# Side-chain swaps in a minibinder against a Roseivirga DUF3347 protein

The target was a DUF3347 domain-containing protein from Roseivirga: MKTLAIMLLAALSWGSLLAQTTSEVFGQYVGLKNSLVDGDAKKSSVSASALLKSFETMTVVDDQKSRVSTIMVSLGKIKEEKKLEAQRAEFAKLSESFWQYLQGDQSFKEAHYYIYCPMKKWYWVSESNTIRNPFYGKQMLSCGKVELTGNN

The starting design was a 93-residue helical minibinder: QDVDELFREARRVYNEILEALRSAGLDGEDAREFAQSLKKAYRQFVRQKREELAQANNEEDREEIREDIREFIRDLREAFREFMEDERRKAAQ

The predicted pose of the binder on its target:
């Protein structure tokens, strides 16, 4: 009885500790997006650092390596940048690669939206079809239209 | 600086941008999408801030609304400047 329970607990703990999933980095990306919506450059840097570390420890399949490399470069720039405007510009670059990364993972089943801001000519990824533009701040500028919907 | 004065400035900047697009003869799809997005953003912003102003009960609330309008005005001007830079870049290609 005790031996079986120990093996079950170890198996559950092992699986949980080893799981670094697209769902987790998607949640971290959403957190970074929301910090930019709020106009919080310090929180954006912290969020970018955390997401960068997640990608650094992720096992990356060969056909995703270029996308992940591009993502990590942009996250490094956001992490180090003190100016909100510059963070937002790098976030736009990050977002194009991040969208392609999500499309390249057929196991990722969460709803996600590719949104275009005609005023910036930039894209971002959202967990919701509600427009919360990360390039213009917390005033909730409603510049945006859903271009694509994903749920693989 | 008075909240009503700030609303009037936001409207003036908004109208100046629309007039500048028309005067420059920018009528392609990018310019139409820019103007449409600008109009939607302006209408929603003004509606939201007038609602907030009607519910404001103290000077801290009113000052936050004033700062939000100032930031919106800056955002309008920056968006237009960047759009025109992109249009000039396209014309030079």
């Amino acid at each position: 009885m005790k031996t079986l329970a120990i093996m079950l607990l170890a198996a559950l703990s092992w699986g949980s500790l080893l799981a670094q999933t697209t769902s987790e980095v998607f949640g971290q990306y959403v957190g970074l997006k929301n910090s930019l919506v709020d106009g919080d450059a310090k929180k954006s840097s912290v969020s970018a650092s955390a997401l960068l570390k997640s990608f650094e420890t992720m096992t990356v399949v060969d056909d995703q390596k270029s996308r992940v490399s591009t993502i990590m470069v942009s996250l490094g720039k956001i992490k180090e940048e003190k100016k909100l405007e510059a963070q937002r510009a790098e976030f736009a670059k990050l977002s194009e690669s991040f969208w392609q990364y999500l499309q390249g993972d057929q196991s990722f089943k969460e709803a996600h939206y590719y949104i275009y801001c005609p005023m910036k000519k930039w894209y971002w990824v959202s967990e919701s079809n509600t427009i919360r533009n990360p390039f213009y701040g917390k005033q909730m500028l409603s510049c945006g239209k859903v271009e694509l919907t994903g749920n693989n | 600086q008075d909240v009503d004065e700030l609303f009037r400035e936001a409207r003036r900047v908004y109208n100046e941008i629309l007039e500048a697009l028309r005067s420059a003869g920018l009528d392609g799809e990018d310019a139409r999408e820019f103007a449409q997005s600008l109009k939607k953003a302006y209408r929603q912003f003004v509606r939201q801030k007038r609602e907030e102003l009607a519910q404001a009960n103290n000077e801290e609330d009113r000052e936050e609304i004033r700062e939000d309008i100032r930031e919106f005005i800056r955002d309008l001007r920056e968006a237009f400047r960047e759009f025109m830079e992109d249009e000039r870049r396209k014309a030079a290609q």

The site lay mostly on target loops, running from Pro118 to Lys121 and from Tyr136 to Cys143, with Lys145 on a strand. The binder faced it with its second and third helices. Residues numbered above 93 belong to the target, and all others named here belong to the binder.

All structures and outcomes were computed rather than measured, each effect coming from a comparison of predicted interfaces. Every variant was made from, and judged against, the best design so far, called the incumbent.

## 1. Glu16 to Asn, Glu82 to Asp

Predicted binding strength for this variant seemed level with the incumbent. Position 16, on the first helix, had no steady target contact either way. On the third helix, the shorter Asp82 kept the salt bridge to Lys120, and Glu78 gained one to the same lysine. Neither swap was kept.

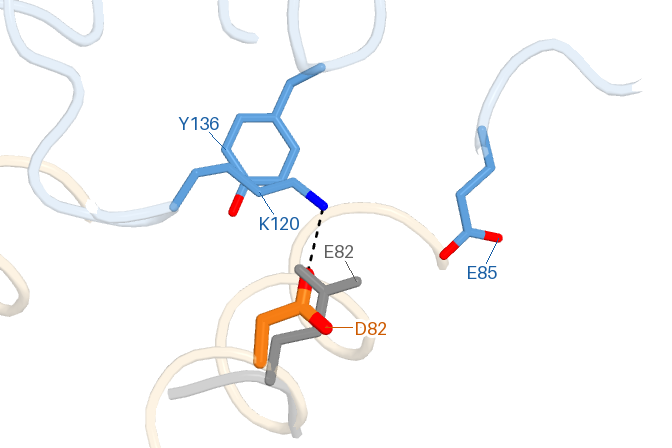
Glu82 to Asp near the target's Lys120 and Tyr136, with the old side chain gray, the new one orange and target residues blue. Each close-up shows one of several predicted models, with close polar atoms joined by dashes; the description keeps to bonds found in a majority of the models.

## 2. Asp86 to Leu, Glu87 to Asp

With these third-helix swaps, the binder was predicted to hold the target more loosely. Glu87 had formed a salt bridge with Lys121, which Asp86 only grazed. The variant could not be placed reliably, so blaming the removal of one acid and shortening of the other remained an inference.

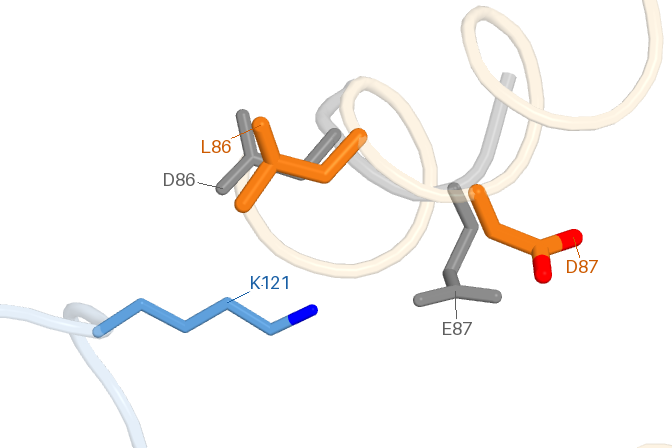
Asp86 to Leu and Glu87 to Asp beside the target's Lys121.

## 3. Ser37 to Ala, Ala41 to Asn

When these second-helix swaps were modeled, the complex was stabilized. Ala37 lay against Pro118 and Met119 as serine had, but without a hydroxyl facing those nonpolar groups. Where Ala41 had scarcely reached Ser142, Asn41 hydrogen-bonded to it and packed against Cys143. Leu38 also came to rest on Met119. The credit could not be divided, and both swaps entered the incumbent.

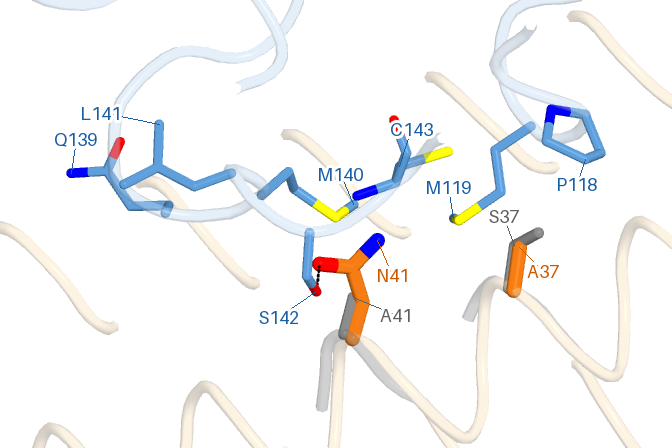
Ser37 to Ala and Ala41 to Asn near the target's Pro118, Met119, Ser142 and Cys143.

## 4. Asp86 to Gln

On this prediction, the swap would make binding weaker. In the new incumbent, Asp86 packed against Lys121 and formed a salt bridge with it. Glutamine kept the packing but offered only a neutral hydrogen bond, which suggested that the negative charge itself mattered. Asp86 stayed.

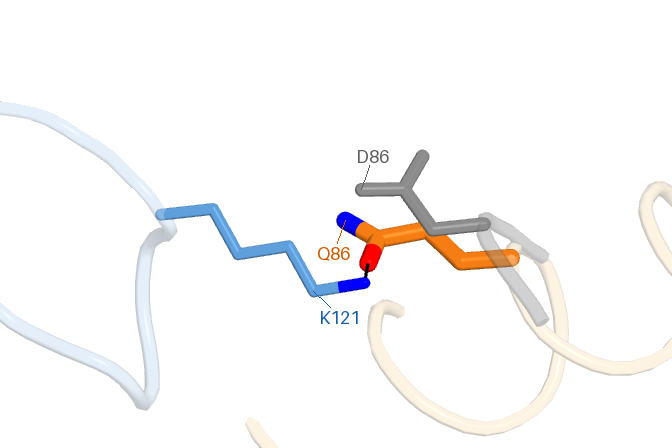
Asp86 to Gln beside the target's Lys121.

## 5. Glu33 to Ala, Phe34 to Met, Asn41 to Ile

These second-helix swaps amounted to a large loss for predicted binding. Ala33 still touched Pro118 but gave up the salt bridge to Lys145. Met34 met Met119 as the phenylalanine had, although Ala37 lost that contact. Ile41 packed against Met119, Met140 and Cys143 but could not hydrogen-bond to Ser142. The added nonpolar contact apparently failed to repay these losses.

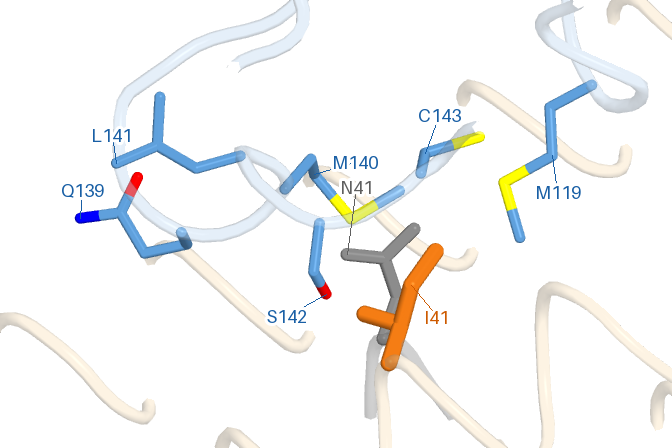
Asn41 to Ile among the target's Met119, Met140, Ser142 and Cys143.

## 6. Asn41 to His, Phe45 to Gln

Predicted binding strength for this variant seemed far lower than for the incumbent. Asn41 had engaged Ser142 and Cys143, while Phe45, a turn further on, had leaned on Gln139. No trustworthy arrangement emerged for the new complex. A histidine ring may have fitted poorly in the amide's place, but this pair alone could not show that.

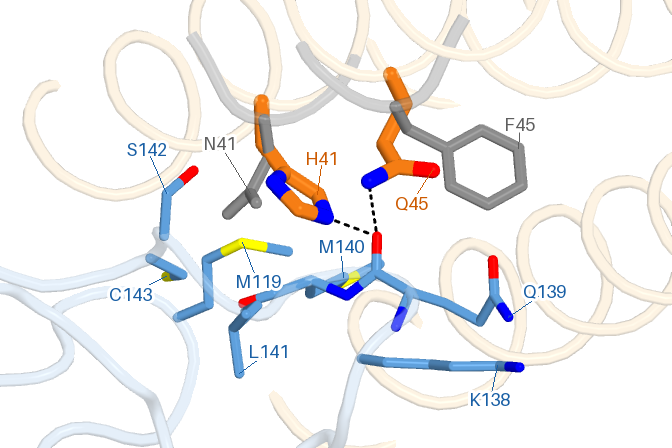
Asn41 to His and Phe45 to Gln along the target's Lys138 to Cys143 loop.

## 7. Phe83 to Asp

With this swap, the binder was predicted to hold the target far more loosely. Phe83, on the third helix, had packed against Lys121. The binder now sat differently, with Asp83 touching Met119, forming a salt bridge to Lys120 and hydrogen-bonding to Tyr136. Replacing a large nonpolar group with a small charged one probably upset the original fit by more than the new bonds could offset.

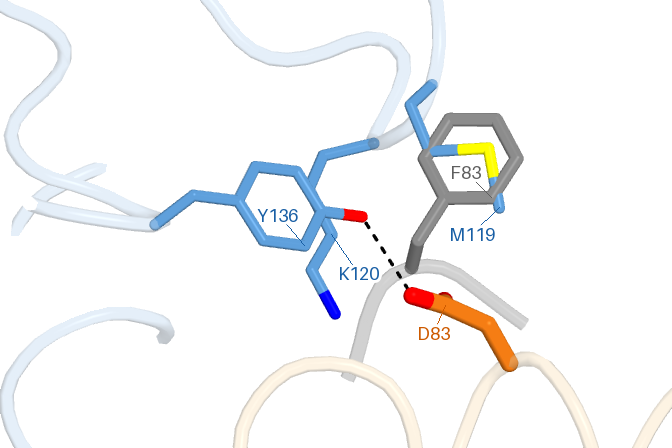
Phe83 to Asp near the target's Met119, Lys120 and Tyr136, with the old binder laid onto the new pose.

## 8. Glu33 to Tyr, Asp68 to Glu, Asp75 to Met

When these swaps were modeled, the complex was destabilized. Tyr33 stayed on Pro118 but exchanged the Lys145 salt bridge for packing and a hydrogen bond. On the third helix, Glu68 kept the salt bridge to Lys138, and Met75 added Tyr136 to its existing contact with Met140. Elsewhere, Ala37 left Pro118 and Glu71 left Gln139. The lost charge at position 33 was a plausible cause, though it was not isolated.

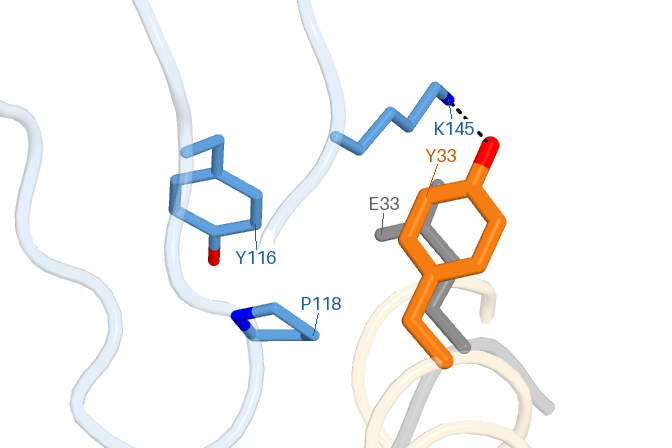
Glu33 to Tyr beside the target's Tyr116, Pro118 and Lys145.

## 9. Asp75 to Leu

On this prediction, the swap would make binding stronger. Asp75 had held a charge against nonpolar Met140, whereas leucine packed against Tyr136 and Gln139. A hydrophobic side chain probably suited this uncharged patch better, even though Asp68 lost its hydrogen bond to Gln139 and Asp86 its packing on Lys121. Leu75 joined the incumbent.

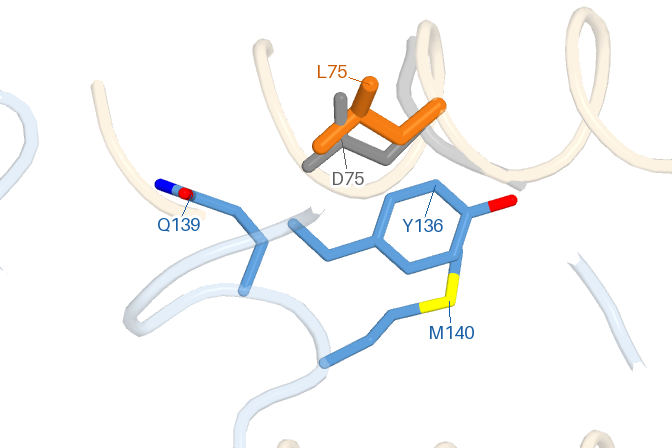
Asp75 to Leu beside the target's Tyr136, Gln139 and Met140.

## 10. Ala37 to Gly, Glu64 to Asp, Glu82 to Lys

Together these swaps were a large loss for predicted binding, and the binder's placement became uncertain. Ala37 had touched Pro118 and Met119, Glu64 had only brushed Lys138, and Glu82 had paired with Lys120. Glycine removed a packing methyl and tends to loosen helices, while Lys82 could have repelled Lys120. Either might have contributed.

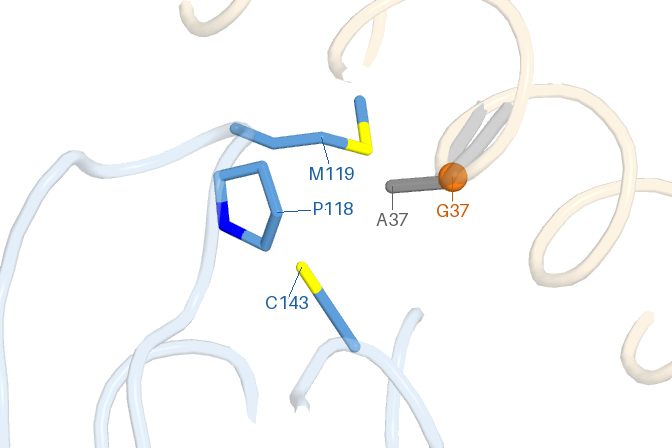
Ala37 to Gly near the target's Pro118, Met119 and Cys143, with the variant laid onto the earlier design's pose.

## 11. Phe34 to Val, Leu38 to Phe, Lys40 to Thr

Predicted binding strength for this variant seemed far lower than for the incumbent. Val34 touched Pro118 instead of Met119, while Phe38 kept leucine's contact with Met119. Thr40 lost the hydrogen bond that lysine had made to the Ser142 backbone. The salt bridges from Asp30 to Lys121 and Asp68 to Lys138 also disappeared, suggesting that reshaping the second helix had disturbed the wider interface.

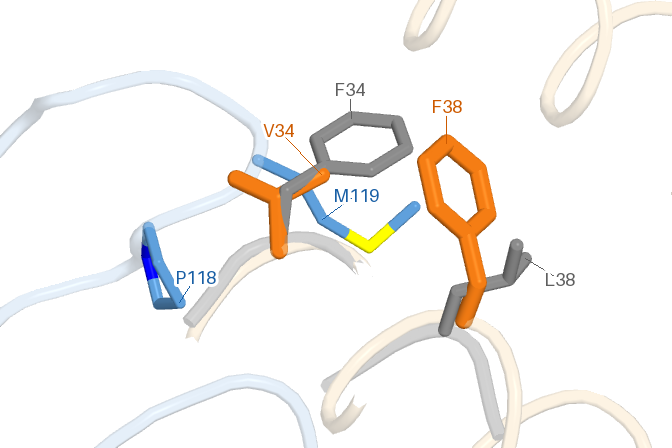
Phe34 to Val and Leu38 to Phe beside the target's Pro118 and Met119.

## 12. Leu38 to Val, Asp68 to Ile, Phe72 to Met

This variant was predicted to bind much like the incumbent. Val38 still reached Met119. Ile68 replaced the Lys138 salt bridge with packing against Lys138 and Gln139, and position 72 shifted its packing from Met140 to Gln139. The salt bridge thus appeared replaceable in this combination. The swaps were not kept.

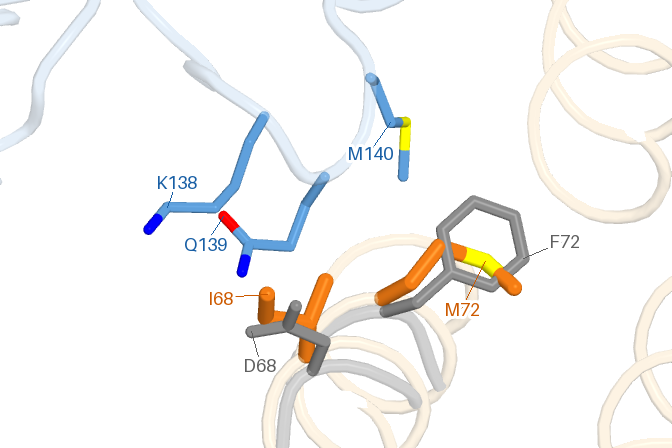
Asp68 to Ile and Phe72 to Met beside the target's Lys138, Gln139 and Met140.

## 13. Glu51 to Ala, Leu76 to Ile

When these swaps were modeled, the complex was essentially unaffected, and the incumbent stood. Position 51 had no lasting contact with the target. On the third helix, Ile76 packed against Met140 as leucine had, consistent with an exchange between similar hydrophobic groups.

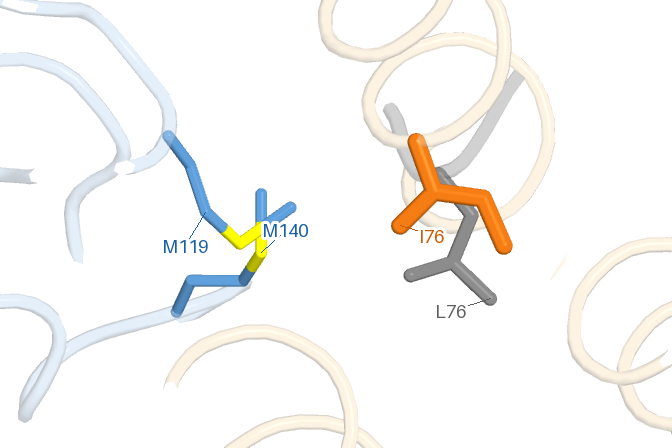
Leu76 to Ile near the target's Met119 and Met140.

## 14. Ala20 to Thr, Lys49 to His

On this prediction, the swaps would make binding no different. Neither position, on the first and second helices respectively, engaged the target steadily before or after. Both were left as they had been.

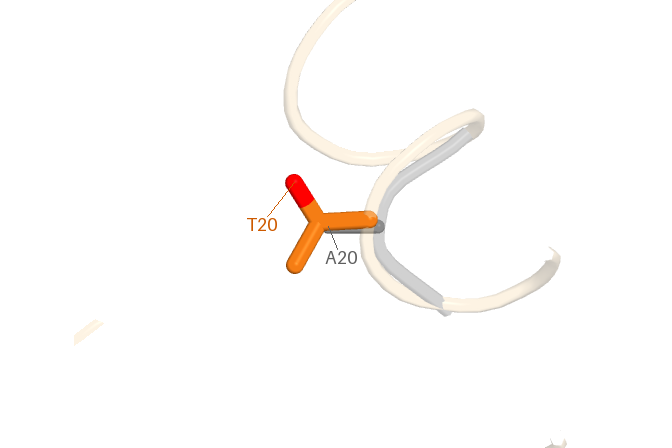
Ala20 to Thr, with no target residue close enough to be drawn.

## 15. Phe34 to Leu, Leu75 to Trp

This pair was a large loss for predicted binding. Phe34 had rested on Met119, and Leu75 on Tyr136 and Gln139, but the variant yielded no dependable complex. Tryptophan may have been too bulky, or Leu34 too small; the two explanations could not be separated.

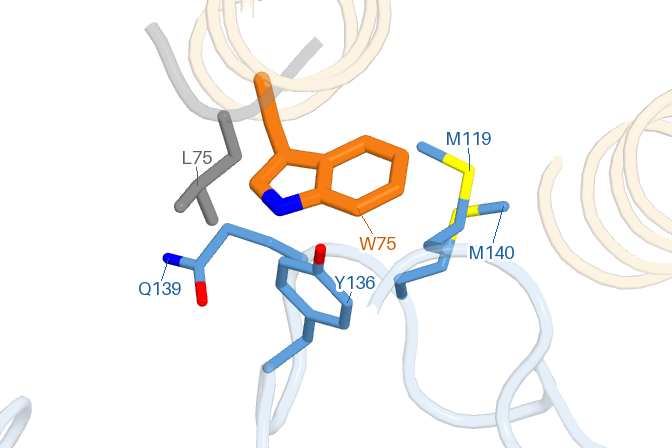
Leu75 to Trp near the target's Met119, Tyr136, Gln139 and Met140.

## 16. Gln44 to Glu, Phe45 to Gln, Leu76 to Val

Predicted binding strength for this variant seemed higher than for the incumbent, which it replaced with all three swaps. Glu44 kept the hydrogen bond to Ser142, and Val76 stayed on Met140. Gln45 skimmed Lys138 and Gln139, where Phe45 had by then only skimmed Gln139. These similar contacts did not explain the gain. The acceptance of Gln45 did, however, point toward His41 as the likelier problem in variant 6.

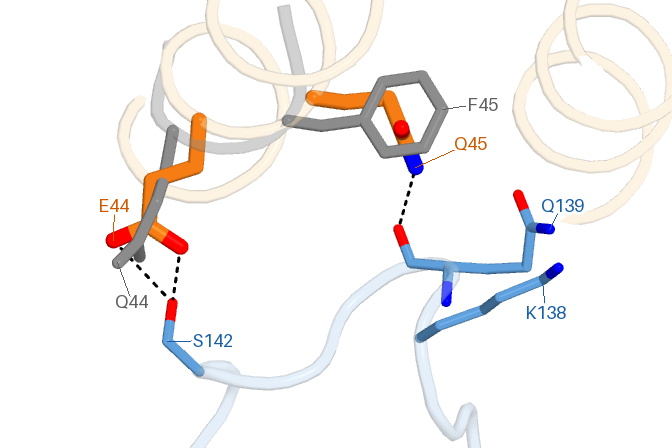
Phe45 to Gln and Gln44 to Glu near the target's Lys138, Gln139 and Ser142.

## 17. Arg81 to Glu, Glu82 to Asp, Phe83 to Met

This variant was predicted to bind about as tightly as the incumbent, and it was not adopted. Position 81 stayed clear of the target. Asp82 lost the Lys120 salt bridge and Met83 the packing on Lys121, while Asn41 released Ser142 and Val76 released Met140. The contacts did not account for the level outcome, but an aromatic ring at position 83 appeared dispensable.

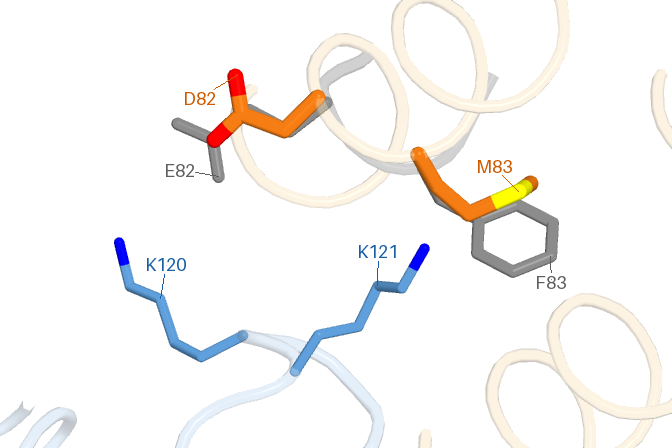
Glu82 to Asp and Phe83 to Met beside the target's Lys120 and Lys121.

## The best design and the target's preferences

The best design was variant 16: QDVDELFREARRVYNEILEALRSAGLDGEDAREFAQALKKNYREQVRQKREELAQANNEEDREEIREDIREFIRLVREAFREFMEDERRKAAQ

It differed from the start by Ala37, Asn41, Glu44, Gln45, Leu75 and Val76. Its predicted binding was far better, and its interface was modeled with confidence.

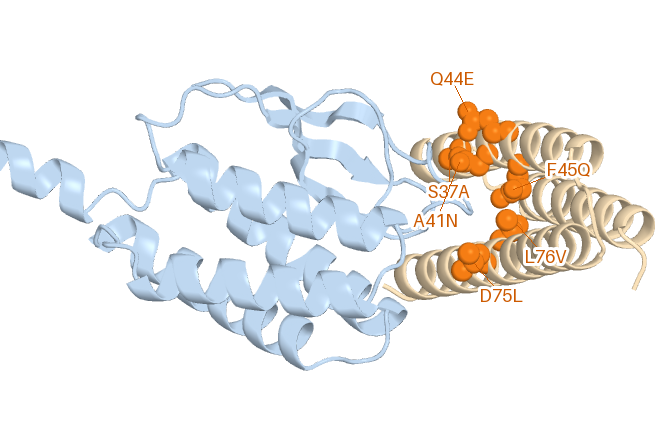
The final complex, with the target pale blue, the binder pale orange and side chains differing from the start as orange spheres.

The predictions favored a nonpolar center. Phe34, Ala37 and Leu38 covered Met119, with Ala37 also on Pro118, while Phe72 and Val76 covered Met140 and Leu75 lay against Tyr136 and Gln139. Leucine in place of aspartate at position 75 was the one gain traced to a single swap. Positions 38, 72 and 76 tolerated other hydrophobic residues in some combinations. Every variant that replaced Phe34 fared far worse, although each carried other swaps.

Around that center, the predictions favored polar partners for Ser142, supplied by Lys40, Asn41 and Glu44, and acids facing the target's lysines. Asp30, Asp86 and Glu87 paired with Lys121, Glu33 with Lys145, and Glu82 with Lys120. Asp68 paired with Lys138, but its charge seemed less necessary.

The clearest changes to avoid were neutralizing Asp86 and putting aspartate at position 83. On the weaker evidence of combined swaps, the predictions also disfavored losing the acid at position 33, glycine at 37, isoleucine or histidine at 41, tryptophan at 75 and lysine at 82.